The surface covered by the binder comprised a proline-rich loop, a short stretch of strand, one face of a helix bearing acidic side chains, and the C-terminal tail of the target, an AlpA family phage regulatory protein from Halieaceae. The binder was a 125-residue nanobody, numbered here sequentially along its chain. All structures and binding effects were predicted computationally, and none was measured.

Target sequence: MKNIQNSHASPGKSSELPAFISIKQLQAMLGGKSRSTINRWRNDGHLPPPIQIGANTVVWPLEEILQWRDSLIHGGA

Starting nanobody sequence: QVQLQESGGGLVQAGGSLRLSCAASGHTSRIRAMGWFRQAPGKEREFVGAIRWRDGSTSYADSVKDRFTISRDNAKNTVYLEMNNLKPEDTAVYYCAASRLIYKYLLRERFYNYWGQGTQVTVSS

Backbone model:
């Protein structure tokens, strides 16, 4: 693991969450769901669509993922 | 292939009402929601409102929330946008759109897979 040095951080405040998250970050948010599960959800319309930022690289807007996660609490009841 | 056709646009005086329709045809079994967007001259297209197929729930942009109503006719694969108390700023091309997403907050164009050609609504003062 690379060592990350905080040269300057504001005391008592956390950093804002990133505007976009990777598939690895999405897997972590969902309790370690597999890439195949995430891709199945993409294809079936269960997950908001990602943004393609490279040939094989997609990201998701964090706000859309948070709203989607919230909708699971209420939509499936 | 899904085709969407809007109708009901036209010229109306401020304070008046207009009802838009959007008929969906083709392979409609994958449609999970339908929505309305509008584009005024020189502006980006913006969300107006949406209705979800599963539970009939609706959502609206704040600017139209108390004046516009979306409803559907499941027997005809048709959604309606009932616009009341129209204002000159409601002048725009109105687009019907359909989504395959099972998602509550369908506020963005990129969530919609199919689009109609648009119908003009002009509100005169």
């Amino acid at each position: 693991m690379k060592n990350i040095q905080n040269s300057h951080a504001s005391p008592g405040k956390s950093s804002e969450l990133p505007a976009f998250i990777s598939i690895k970050q999405l897997q972590a948010m969902l309790g370690g769901k597999s890439r195949s599960t995430i891709n199945r959800w993409r294809n079936d319309g269960h997950l908001p669509p990602p943004i393609q930022i490279g040939a094989n690289t997609v990201v998701w807007p964090l706000e859309e993922i948070l709203q989607w996660r919230d909708s699971l609490i209420h939509g499936g009841a | 292939q899904v085709q969407l056709q809007e109708s009901g646009g036209g010229l109306v005086q401020a304070g008046g009402s207009l009802r838009l329709s959007c008929a969906a045809s083709g392979h409609t079994s994958r449609i999970r929601a339908m929505g309305w967007f509008r584009q005024a001259p020189g502006k980006e297209r913006e969300f107006v409102g949406a209705i979800r197929w599963r539970d009939g729930s609706t959502s609206y942009a704040d600017s139209v929330k108390d004046r516009f109503t979306i409803s559907r006719d499941n027997a005809k694969n048709t959604v309606y946008l009932e616009m009341n108390n129209l204002k000159p700023e409601d002048t725009a091309v109105y687009y019907c759109a359909a989504s395959r997403l099972i998602y509550k907050y369908l506020l963005r164009e990129r969530f919609y897979n199919y689009w109609g050609q648009g119908t003009q609504v002009t509100v005169s003062s």

The starting nanobody, which could not be placed reliably on the target, served as the initial baseline. Each candidate was made from the baseline, the best design up to that point, and compared with it. All mutations were in the binder, and in CDR3 unless stated otherwise.

Candidate 1 carried R100P+Y103F, at positions with no contacts yet assignable. Against the target, it was predicted to perform better than the baseline, and both mutations were carried forward. F103 lay against target H46, L47, P48 and W68, a largely nonpolar patch suited to a phenyl ring. P100 made no persistent contact, although proline may have stiffened the loop. This comparison did not separate their contributions.

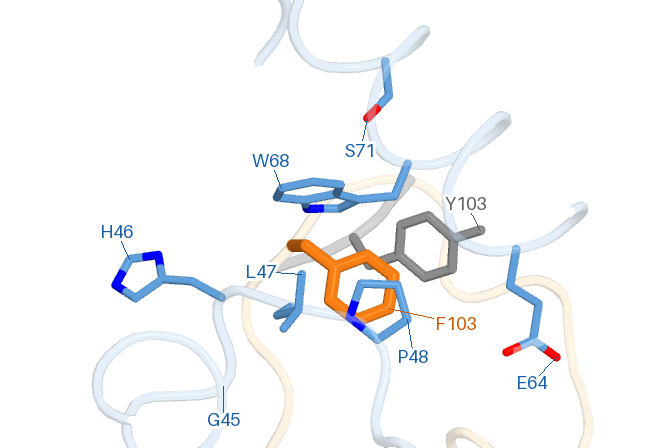
Y103F near target H46, L47, P48 and W68, with the old side chain in gray, the new one in orange and target residues in blue. The close-ups each come from a single predicted structure, whose polar contacts are dashed; a bond that most other predictions lack is treated as absent in the text.

Candidate 2 introduced F111W, where the phenylalanine had rested against target P49 and E64. The binder bearing it was predicted to engage the target more tightly and became the baseline. W111 kept those contacts, reached target P48 and hydrogen-bonded to E64, plausibly because indole offers a broader face and an NH donor. Meanwhile, binder R108 lost its salt bridge with target E64 and gained a hydrogen bond to Q67.

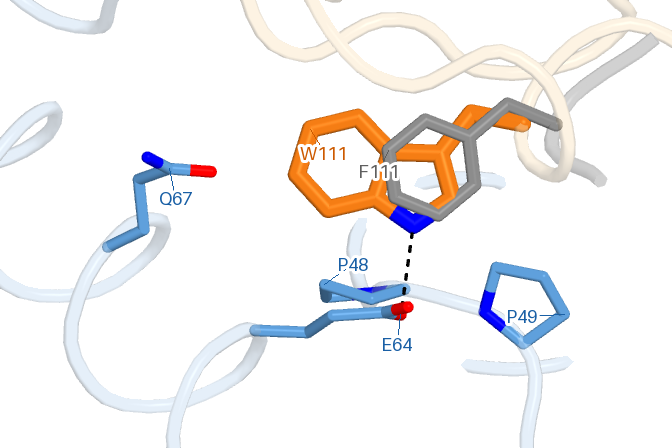
F111W with target P48, P49, E64 and Q67.

Candidate 3 combined I102H+R110L. I102 had touched target H46 and shared a backbone-to-backbone hydrogen bond with G45. R110 had hydrogen-bonded to the backbone of target P49, contacted I51 and E64, and formed a salt bridge with E64. The pair was predicted to be strongly detrimental to binding and was discarded. No reliable binding geometry emerged. Leucine cannot supply the polar interactions of arginine, a likely cause, though I102H may have contributed.

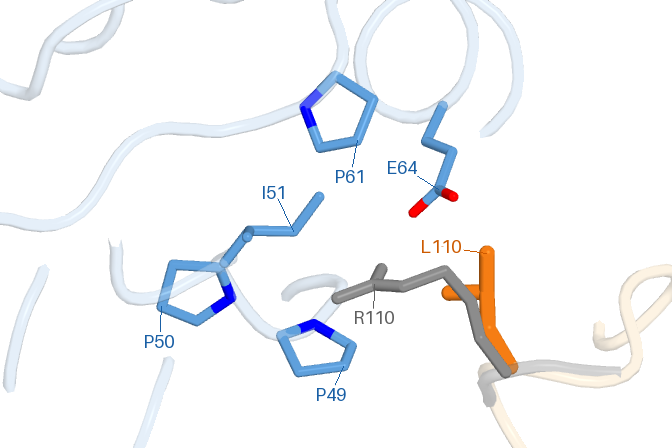
R110L, overlaid on the baseline pose, with target P49, I51 and E64.

Candidate 4 made the single substitution R110K at the arginine linking the target's P49 backbone and E64. Under this mutation, predicted binding was far worse, and the baseline stood. The complex could no longer be modelled with confidence, although the positive charge was preserved. The site therefore appeared to need the reach and multiple hydrogen-bond donors of the guanidinium group.

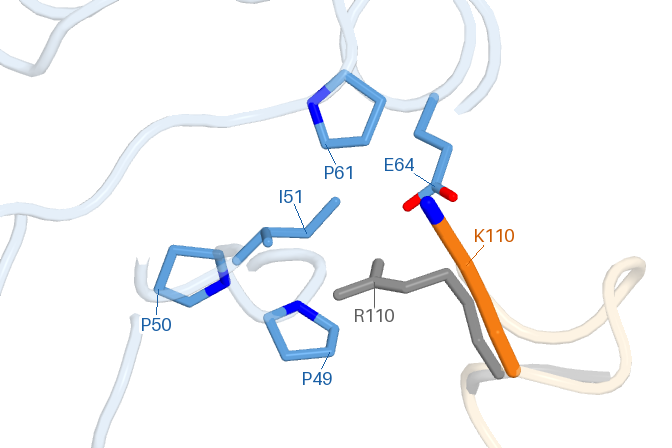
R110K, overlaid on the baseline pose, with target P49, I51 and E64.

Candidate 5 paired Y105M+R110N, replacing a tyrosine that only grazed target S71 and the arginine engaged with P49, I51 and E64. Its computed binding strength was far lower than that of the baseline, and it was dropped. Its position on the target was uncertain. Short, neutral asparagine probably failed to stand in for R110, while the effect of Y105M remained unresolved.

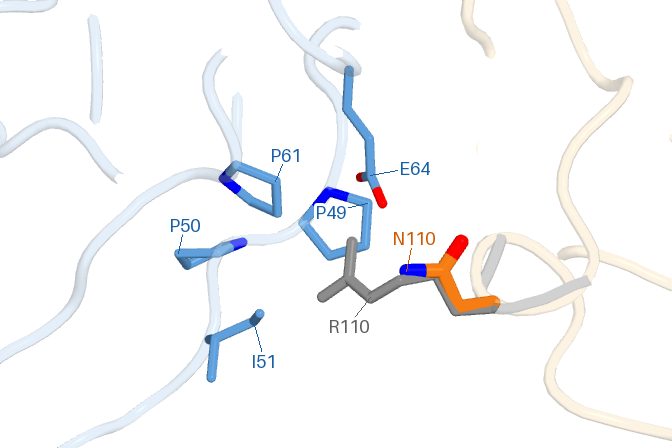
R110N, overlaid on the baseline pose, with target P49, I51 and E64.

Candidate 6 tested I102Y, at the residue that touched target H46 and bonded to G45 through its backbone. The variant was predicted to perform worse than the baseline and was not kept. Y102 preserved both interactions, so the larger ring added no partner, but the contacts did not explain the decline.

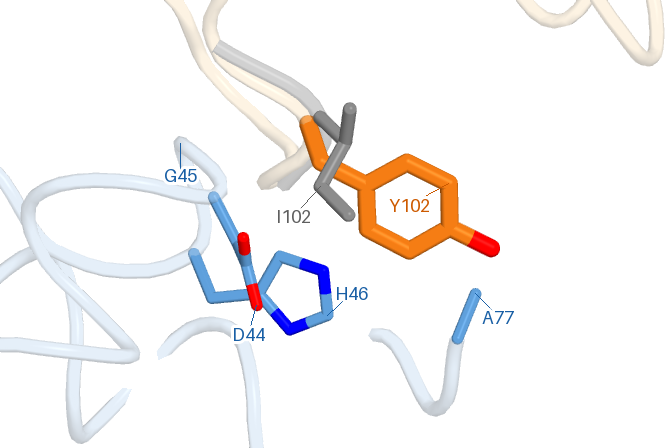
I102Y with target D44, G45 and H46.

Candidate 7 carried L101F+L107F. L101 had lain against target G45 and P49, and L107 against Q67. This binder was predicted to engage the target much less tightly, and both leucines were retained. No dependable pose was found. The bulkier, more rigid rings may have crowded the interface, although neither mutation could be singled out.

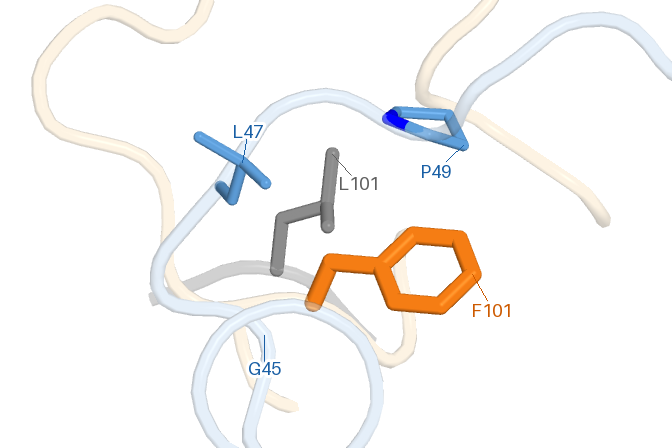
L101F, overlaid on the baseline pose, with target G45, L47 and P49.

Candidate 8 combined L107A+R108N. L107 had contacted target Q67, while R108 had lain along E63 and E64, with a salt bridge to E63 and a hydrogen bond to Q67. The combination was predicted to be highly detrimental and was rejected. The binder could not be positioned with confidence. Shortening both side chains presumably removed much of its coverage of the target helix.

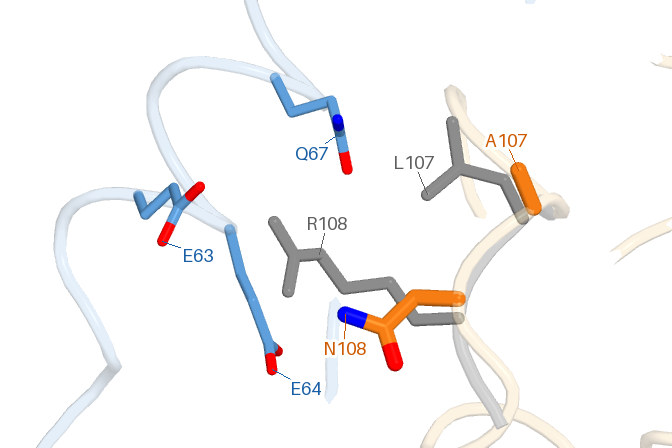
L107A+R108N, overlaid on the baseline pose, with target E63, E64 and Q67.

Candidate 9 applied the reversion F103Y to the ring seated against target H46, L47, P48 and W68. Predicted binding was far worse, so F103 stayed. The added hydroxyl alone was enough to leave the pose uncertain, perhaps because this patch offered it too little room or no hydrogen-bond partner. This suggested that Y103F had mattered in candidate 1, without establishing whether R100P had also helped.

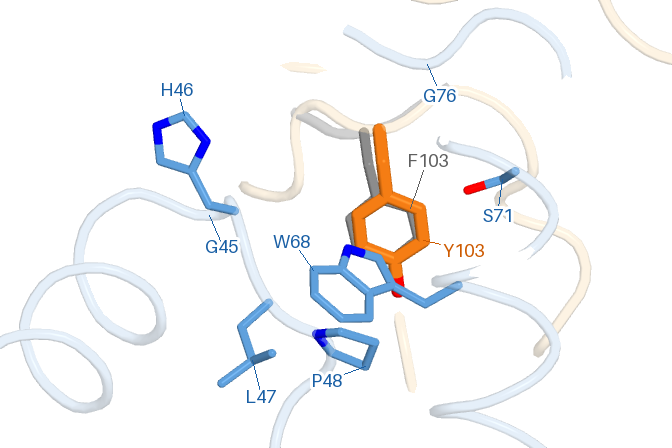
F103Y with target H46, L47, P48 and W68.

Candidate 10 introduced I102R, where isoleucine had contacted target H46 and the G45 backbone. Binding strength was predicted to be higher, and this candidate became the baseline. R102 kept the existing interactions, lay closely against G45 and added a hydrogen bond to the backbone of target D44. Its long, flexible side chain probably reached an acceptor that neither isoleucine nor tyrosine had engaged.

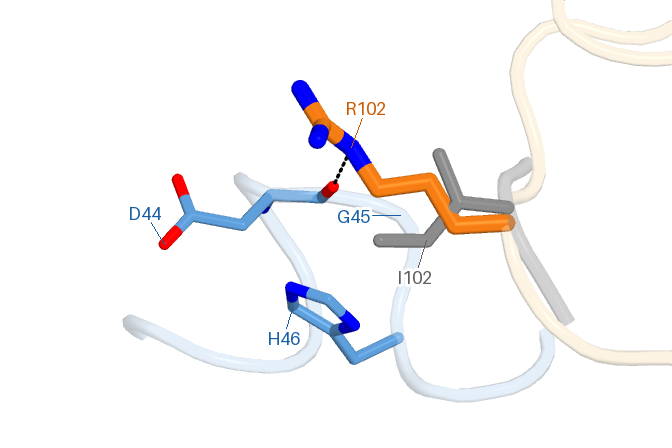
I102R with target D44, G45 and H46.

Candidate 11 paired L101V+F103K, altering the leucine beside target G45 and P49 and the phenylalanine at H46, L47, P48 and W68. It was predicted to perform far worse than the baseline and was set aside. No trustworthy complex was obtained. Placing a charge on the nonpolar patch was a plausible cause, and the shorter valine may also have lost contact.

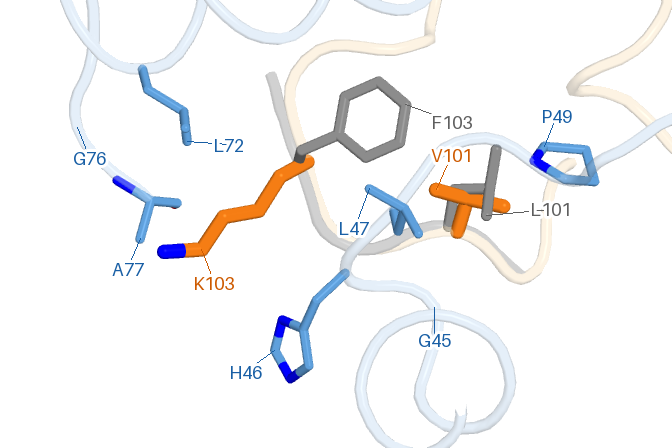
L101V+F103K, overlaid on the baseline pose, with target G45, H46, L47 and P49.

Candidate 12 carried R52L+Y105H. In the current baseline, R52 of CDR2 hydrogen-bonded to the backbone of target A77, and Y105 rested against S71 and H74. The variant was predicted to engage the target about as tightly as the baseline and was not adopted. L52 had no consistent contact, and H105 retained only S71. The lost interactions near the target's C terminus therefore seemed dispensable, unless the two mutations offset each other.

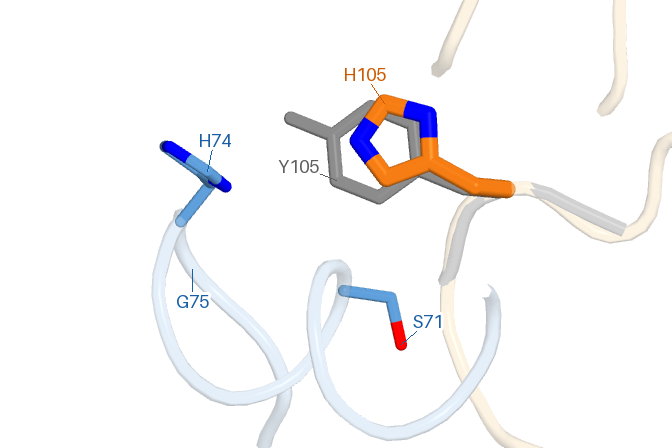
Y105H with target S71, H74 and G75.

Candidate 13 combined R108S+W111R. R108 had formed a salt bridge with target E63, touched E64 and hydrogen-bonded to Q67. W111 had covered target P48, P49 and E64 and hydrogen-bonded to E64. The pair was predicted to be severely detrimental and was discarded. The binding geometry was unresolved. Serine probably offered too little surface, and arginine may have replaced the indole poorly against the prolines, but these effects were not separable.

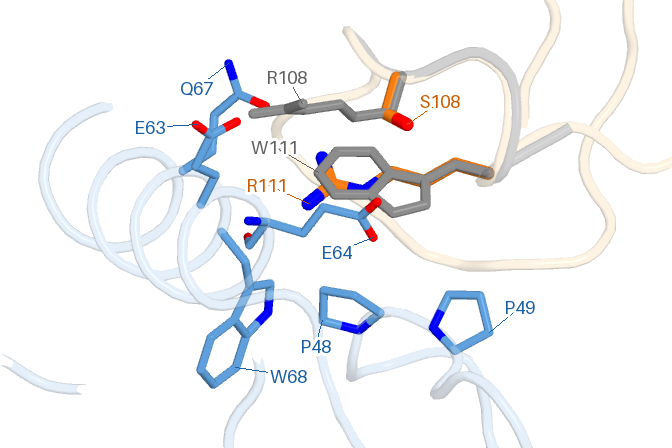
R108S+W111R, overlaid on the baseline pose, with target P48, P49, E63, E64 and Q67.

Candidate 14 introduced T58R+R108F. T58, in CDR2, had no lasting target contact, whereas R108 engaged target E63, E64 and Q67. Under these mutations, predicted binding was better, and both were carried forward. F108 lay across the same target residues without the salt bridge or hydrogen bond, and R58 remained out of steady contact. Binder W111 gained contact with target Q67, while R110 lost its close packing with E64 but kept the salt bridge. The phenyl ring may have suited the aliphatic portions of the helix side chains, although an indirect contribution from R58 was not excluded.

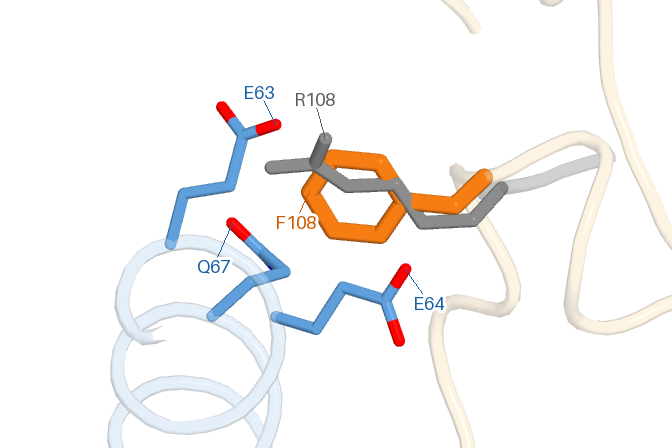
R108F with target E63, E64 and Q67.

Candidate 15 tested L101F alone, at the leucine adjoining target G45 and P49. Its computed binding strength was lower than that of the baseline, and L101 was retained. F101 touched the same residues, so the contacts gave no clear explanation, though the ring may have fitted less well. The milder penalty than in candidate 7 hinted that L107F had contributed there, but the baselines differed.

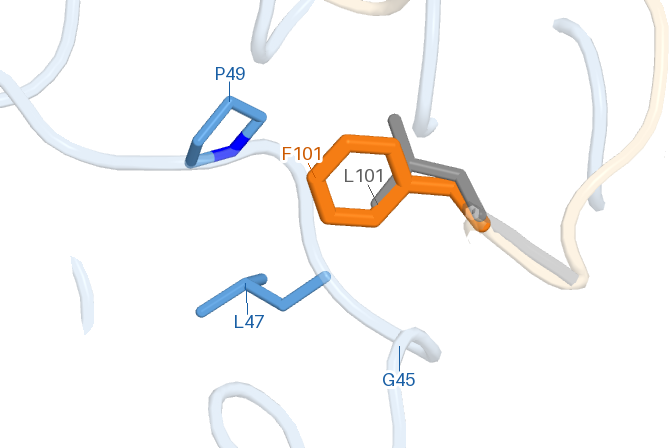
L101F with target G45, L47 and P49.

Candidate 16 paired R102Y+F103M. R102 had hydrogen-bonded to the backbones of target D44 and G45 and contacted G45 and H46, while F103 had covered H46, L47, P48 and W68. The variant was predicted to perform far worse and was rejected. Y102 kept the G45 backbone bond and H46 contact but lost the D44 bond and the packing with G45. M103 retained the partners of F103, and binder W111 lost contact with target Q67. Tyrosine probably explained part of the decline, given candidate 6, and flexible methionine may have filled the patch less well than a flat ring.

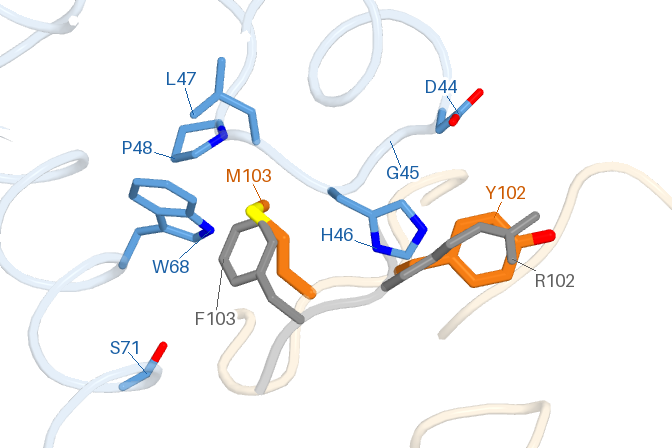
R102Y+F103M with target D44, G45, H46, L47, P48 and W68.

Candidate 17 carried Y105N+W111Y. Y105 had by then settled against target S71 and G75, and W111 spanned P48, P49, E64 and Q67, with a hydrogen bond to E64. This binder was predicted to engage the target much less tightly, leaving the baseline unchanged. N105 only brushed S71, and Y111 lost Q67 while keeping its other contacts, including the hydrogen bond. Reduced coverage by both smaller side chains was a likely cause, with their shares unknown.

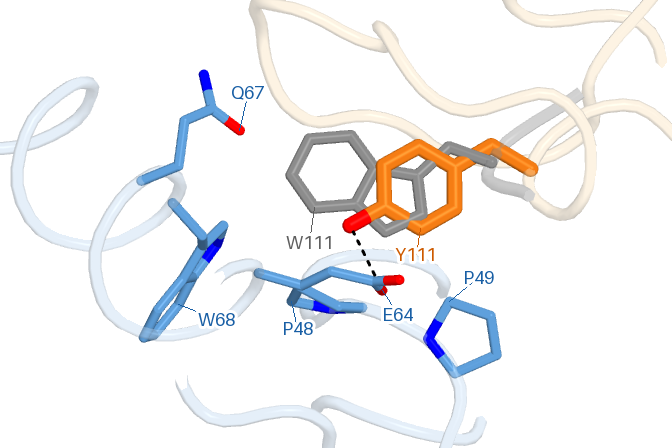
W111Y with target P48, P49, E64, Q67 and W68.

The best design overall was candidate 14, which differed from the start by T58R+R100P+I102R+Y103F+R108F+F111W. It was predicted to bind far better than the starting nanobody, with a confidently modelled interface.

Final nanobody sequence: QVQLQESGGGLVQAGGSLRLSCAASGHTSRIRAMGWFRQAPGKEREFVGAIRWRDGSRSYADSVKDRFTISRDNAKNTVYLEMNNLKPEDTAVYYCAASPLRFKYLLFERWYNYWGQGTQVTVSS

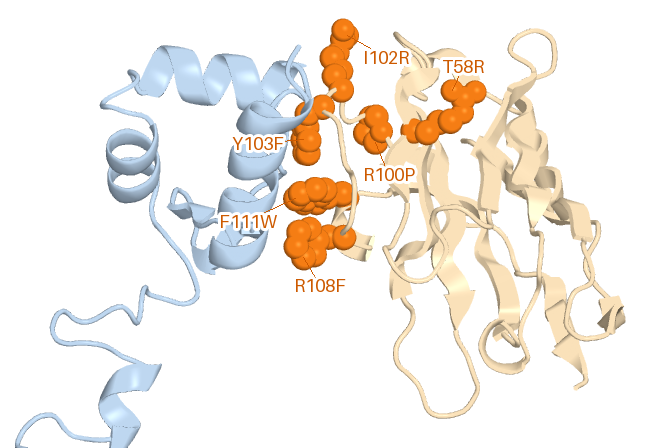
The whole final complex, with the target in pale blue, the binder in pale orange and side chains differing from the start as orange spheres.

For this target, the predictions favored an interface carried mainly by CDR3. Single mutations supported phenylalanine at binder position 103 for the patch of target H46, L47, P48 and W68; arginine at 110 to link the target's P49 backbone and E64; tryptophan at 111 to cover the prolines and hydrogen-bond to E64; arginine at 102 to reach the target's D44 backbone; and leucine at 101 beside G45 and P49. Evidence from paired mutations pointed to substantial nonpolar side chains at 107 and 108 along the target helix, where a salt bridge to E63 appeared unnecessary. Binder R54, K104 and Y105 contacted the target's C-terminal region. Of these only Y105 was varied, and histidine seemed tolerated there.

The predictions disfavored replacing binder R110, even with lysine, adding a hydroxyl at 103, and placing phenylalanine at 101 or tyrosine at 102. On the less certain evidence of paired mutations, they also argued against a charge at 103, small side chains at 107 and 108, and giving up the indole at 111.